An antibody Fv against a LexA DNA-binding domain protein from Kaistia

We start with an antibody Fv sitting on its target, a LexA repressor DNA-binding domain-containing protein from Kaistia, held mostly by its heavy chain. Nobody has measured binding here: every structure and outcome is a computed prediction.

The target: MMHRCPCCQHEFADPEPPVGLTRVQARVLRVIKDLIAKRGFSPSYAEICAAAGMPSRSSINRVVCALHERGFINFHPGRARSISIVQQRAAA

The starting design: VH: QVQLQQSGAELVKPGASVKLSCKASGYTFTDKSMQWVKQRPGQGLEWIGEIYPKYGLINYNQKFKGKATLTVDTSSSTAYMQLSSLTSEDSAVYYCANITPTSAYWGQGTTLTVSS VL: DVVMTQTPLSLPVSLGDQASISCRSSQSLLNYNGNTYLHWYLQKPGQSPKLLIYKVSNRASGVPDRFSGSGSGTDFTLKISRVEAEDLGVYFCSQSGGGPMTFGGGTKLEIK

Numbering runs sequentially along each chain, without an antibody scheme. I call binder residues heavy or light, and unlabelled residues belong to the target.

CDR-H2 lies against a helical surface. Heavy Y52, Y55 and L57 gather around the target's L35, while heavy E50 forms a salt bridge with R39, and heavy K54 with D34. CDR-H3 and CDR-L1 reach the loop at G40. We compare each candidate with the parent sequence, meaning the best design so far.

The first candidate combines heavy N59->D and heavy P101->I. The asparagine hydrogen-bonds to E47, and the proline, in CDR-H3, rests on G40. Predicted binding worsens sharply. The Fv can no longer be placed reliably. Aspartate may repel E47, or the loop may need proline's stiffness.

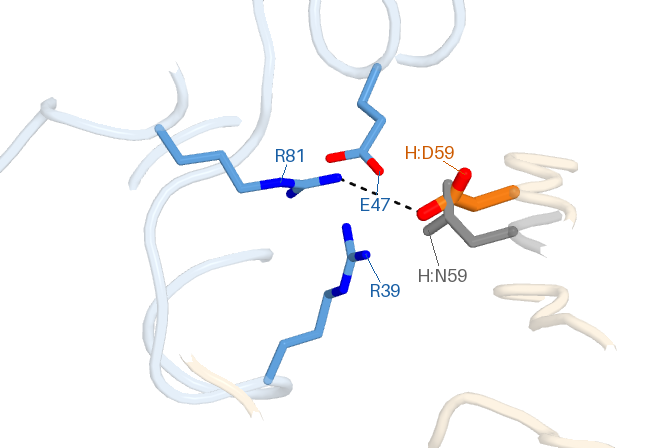
Heavy N59->D beside R39, E47 and R81, with the old side chain gray, the new one orange and target residues blue. Here and below, any dashes link polar atoms that lie close in one sampled model; the text goes by what most predictions agree on, which may be fewer bonds.

Next come heavy P101->V and light Y32->S. The proline touches G40, while the CDR-L1 tyrosine hydrogen-bonds to R79 and leans on S82. This variant is predicted to lose much of its affinity. No dependable structure emerges. Both candidates remove the proline, which makes that change a suspect, though neither isolates it.

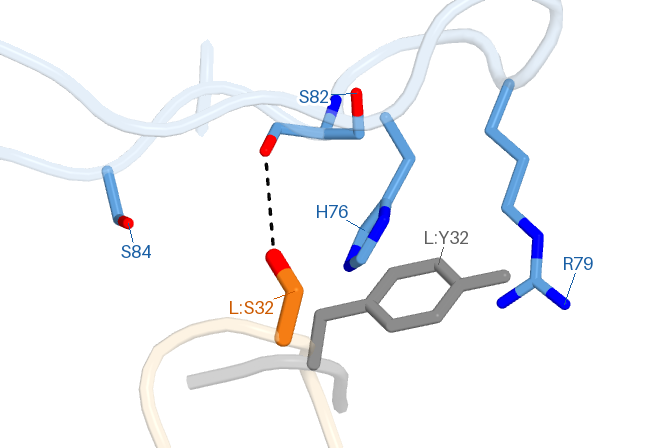
Light Y32->S near H76, R79, S82 and S84.

Now take heavy Y52->F, light S96->I and light G99->F. The tyrosine hydrogen-bonds to D34 and lies against L35, K38 and R39; the CDR-L3 serine and glycine make no lasting contact. Grafting these onto the parent sequence improves its modelled grip, and we carry them forward. Heavy F52 keeps the packing without the hydrogen bond, light I96 grazes F41, and light F99 meets F41 and R81. Covering the aromatic F41 plausibly helps, but the credit belongs to the set.

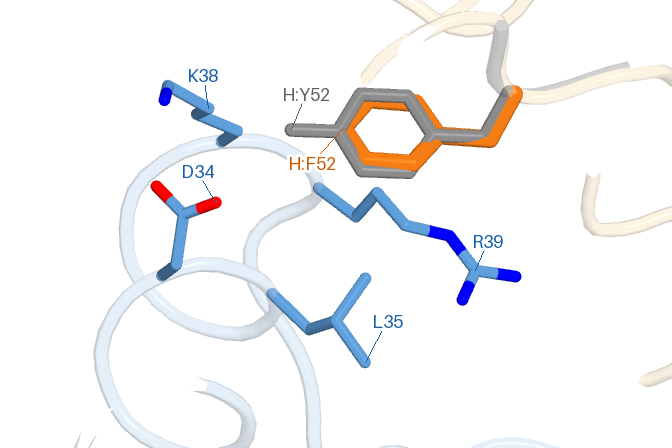
Heavy Y52->F among D34, L35, K38 and R39.

Consider heavy S33->D, heavy Y55->F and heavy L57->Y. The CDR-H1 serine brushes R39, the tyrosine hydrogen-bonds to D34 and contacts L35 and A51, and the leucine sits on L35 and E47. Where these mutations are made, computed affinity falls steeply. The binding geometry becomes uncertain, so a missing hydroxyl and crowding by the new tyrosine are only possibilities.

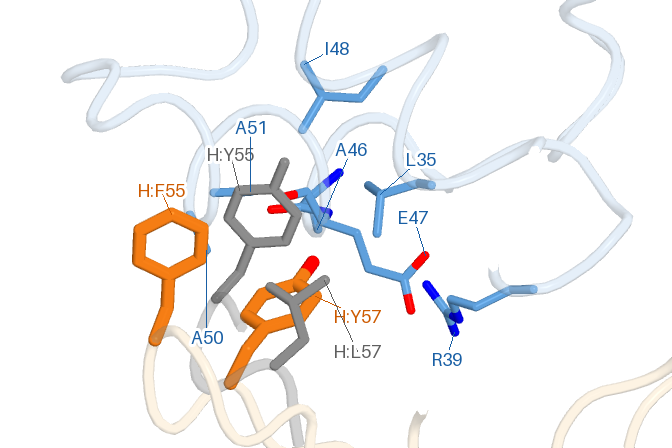
Heavy Y55->F and heavy L57->Y, overlaid on the parent's pose near L35, E47 and A51.

We turn to heavy P101->Y and light F99->W, enlarging the residue on G40 and the one on F41 and R81. This variant is expected to bind far more weakly than the parent sequence. Yet the tyrosine packs against G40 and F41, with hydrogen bonds to the G40 and S42 backbone, and the tryptophan retains F41 and R81. These contacts don't explain the loss, although the proline is gone again.

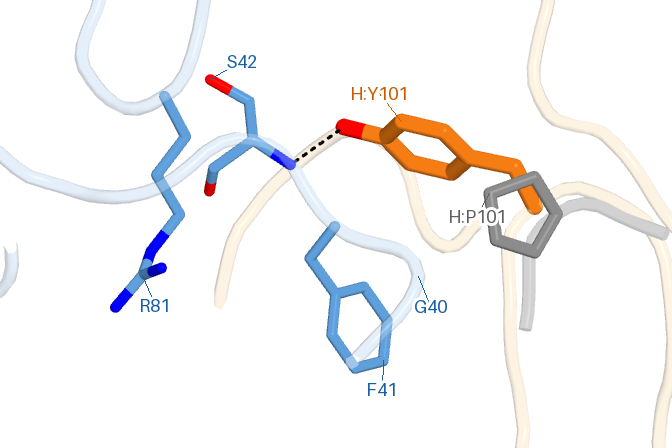
Heavy P101->Y near G40, F41, S42 and R81, with the parent overlaid on the new pose.

Light I96->L alone reshapes a side chain that just grazes F41. The prediction is essentially no effect, so isoleucine stays. Leucine grazes F41 too, though light F99 loses contact with R81. The exact branching seems unimportant here.

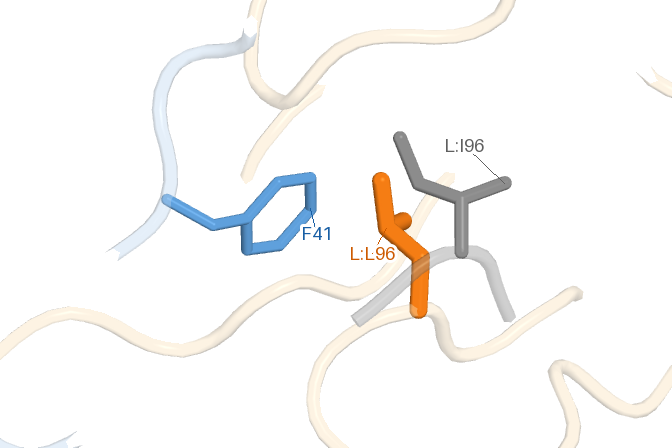
Light I96->L beside F41.

The next candidate carries heavy D31->S, heavy S33->Y and light Y37->W. The aspartate forms a salt bridge with K38, the serine brushes R39, and the tyrosine skims G40 and F41. Modelled binding worsens greatly. There is no trustworthy pose to inspect, but losing a charge pair or forcing larger rings into the interface could be responsible.

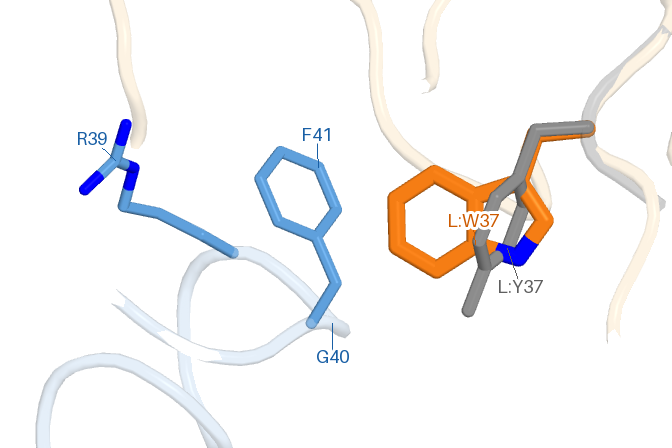
Light Y37->W, overlaid on the parent's pose near R39, G40 and F41.

What about heavy L57->H by itself, replacing the leucine against L35 and E47? The variant is predicted to lose a great deal of affinity. The Fv finds no convincing placement, and here a single mutation is responsible. Together with the earlier tyrosine, this suggests that a polar ring fits poorly where an aliphatic side chain covers L35.

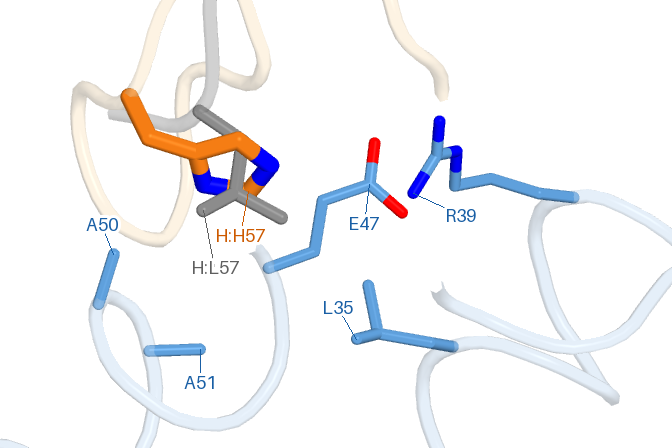
Heavy L57->H, overlaid on the parent's pose near L35, E47 and A51.

Light Y32->S now returns, paired with light G98->L. The tyrosine currently lies against H76, R79 and S82, and the glycine has no stable partner. Adding the pair tightens the predicted grip, giving us a new parent sequence. The serine hydrogen-bonds to S84, the leucine just reaches F41, and the Fv shifts. Heavy S33 settles on R39 and the framework's heavy W47 on F41, while heavy D31 trades packing against K38 for a backbone hydrogen bond. The gain may come from this reseating. It also points toward heavy P101->V as the earlier problem, though the background differs.

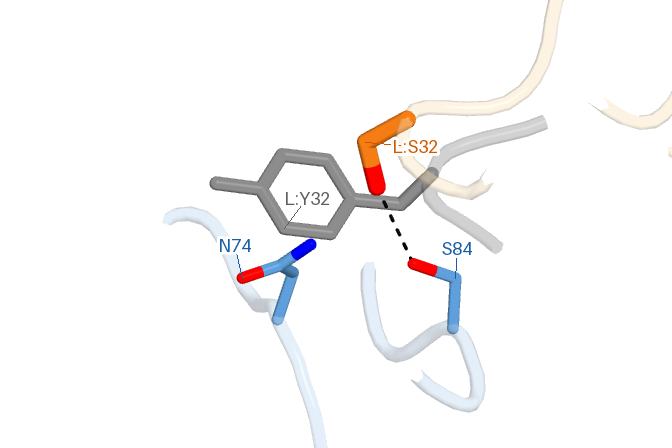
Light Y32->S near N74 and S84, with the earlier parent overlaid on the new pose.

Then we have heavy S33->R and light S32->P, replacing the serines that touch R39 and hydrogen-bond to S84, respectively. With both in place, computed affinity drops a long way. The complex is too uncertain to read. Arginine would bring bulk and like charge up to R39, and proline lacks a hydroxyl to offer S84, so either could hurt.

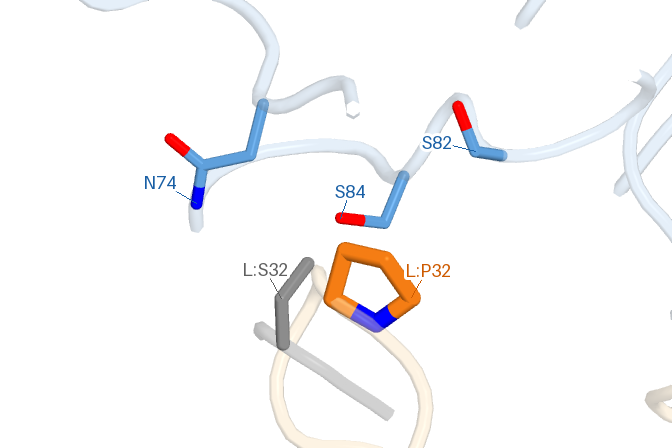
Light S32->P, overlaid on the parent's pose near N74, S82 and S84.

Light M101->P changes a CDR-L3 methionine that rests against F41. This variant is expected to bind more strongly than the parent sequence, and it takes over that role. Proline keeps the F41 contact, and light Y37 now packs against G40. Because proline restricts the backbone, it may hold the loop in a shape that suits the target.

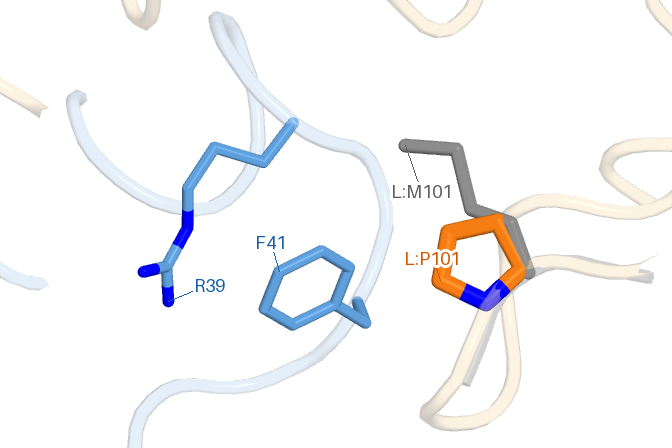
Light M101->P beside R39 and F41.

Now combine heavy K54->Y, light N31->L and light S32->Q. The lysine pairs with D34, and both light residues hydrogen-bond to S84. The predicted effect is strongly unfavorable. Tyrosine only brushes F12, leucine only brushes G40, and glutamine turns to hydrogen-bond with H76 and touch S82. Heavy S33 also leaves R39, and heavy W47 and heavy E50 leave F41. Giving up polar anchors on both chains probably unseats the Fv.

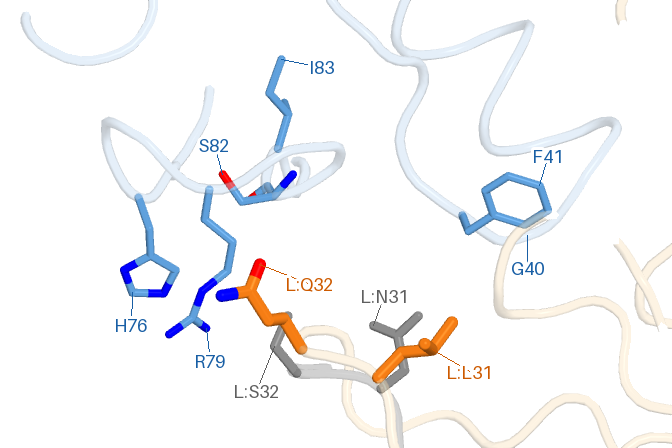
Light S32->Q and light N31->L near G40, H76 and S82, with the parent overlaid on the new pose.

Heavy Y55->R puts a positive charge in place of the ring that hydrogen-bonds to D34 and covers L35 and A51. Predicted binding worsens severely. No reliable pose remains. Arginine could in principle pair with D34, but it presumably cannot replace the ring's fit against the nonpolar residues.

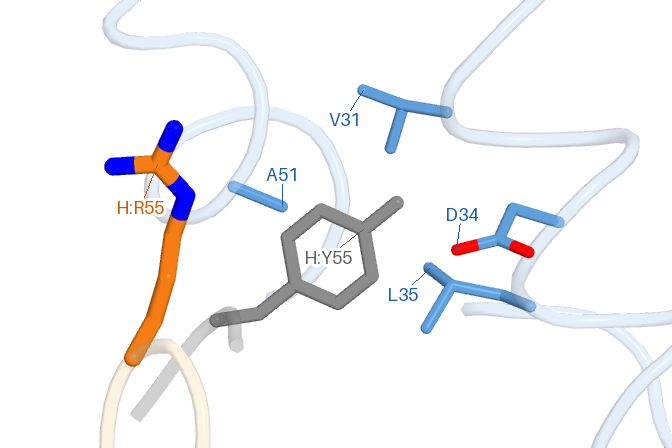
Heavy Y55->R, overlaid on the parent's pose near V31, D34, L35 and A51.

Light Y37->N swaps the ring lying on G40 for a small amide. The variant is predicted to keep roughly the same affinity, and the parent sequence stands. Asparagine hydrogen-bonds to the G40 backbone, light S32 picks up N74, and light N31 loses its bond to S84. These changes seem to cancel.

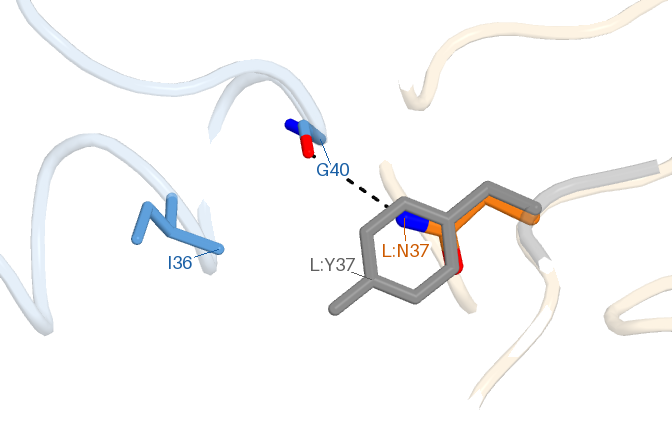
Light Y37->N beside I36 and G40.

Take light Y37->I with light I96->V. Both old residues contact G40, and light I96 also makes a backbone-to-backbone hydrogen bond with F41. Grafting these on leaves the modelled grip about unchanged, so neither is kept. Light I37 still touches G40, and valine keeps the backbone bond, which probably needs no particular side chain. Again light S32 gains N74 as light N31 releases S84.

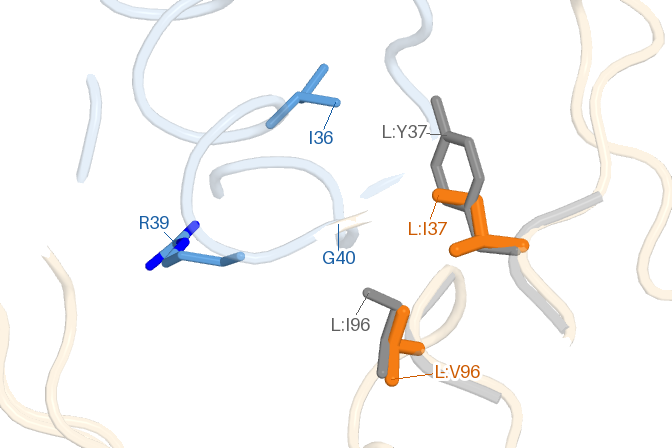
Light I96->V and light Y37->I near I36, R39 and G40.

The best design overall therefore carries heavy Y52->F with light Y32->S, S96->I, G98->L, G99->F and M101->P. It is predicted to bind far better than the start, and its interface is modelled with confidence.

Its sequence: VH: QVQLQQSGAELVKPGASVKLSCKASGYTFTDKSMQWVKQRPGQGLEWIGEIFPKYGLINYNQKFKGKATLTVDTSSSTAYMQLSSLTSEDSAVYYCANITPTSAYWGQGTTLTVSS VL: DVVMTQTPLSLPVSLGDQASISCRSSQSLLNSNGNTYLHWYLQKPGQSPKLLIYKVSNRASGVPDRFSGSGSGTDFTLKISRVEAEDLGVYFCSQIGLFPPTFGGGTKLEIK

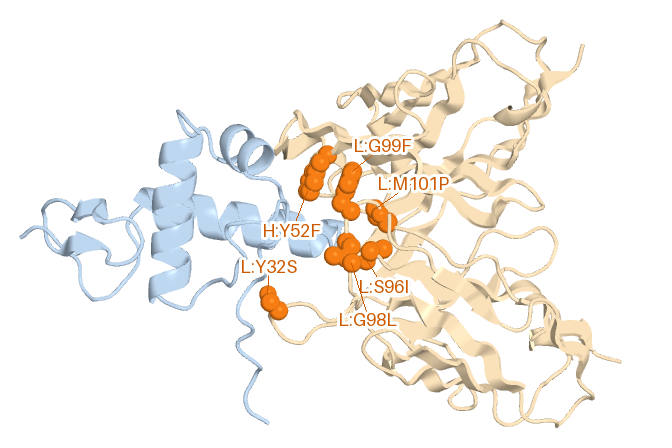
The final complex, with the target pale blue, the binder pale orange and side chains that differ from the start as orange spheres.

So what does this target want? On its helical face, the predictions favor aromatic rings at heavy 52 and 55 and leucine at heavy 57 around L35, with heavy K54 and heavy Y55 engaging D34 and heavy E50 pairing with R39. Around F41, they favor a nonpolar CDR-L3, with phenylalanine at light 99 and proline at light 101. Small polar residues at light 31 and 32 suit S84. There is some freedom at light 37, and among aliphatic side chains at light 96.

The predictions argue most directly against histidine at heavy 57 and arginine at heavy 55. Less certainly, because those mutations came in groups, they discourage replacing heavy P101, putting charge or bulk at heavy 33, and placing an acid at heavy 59 beside the target's E47.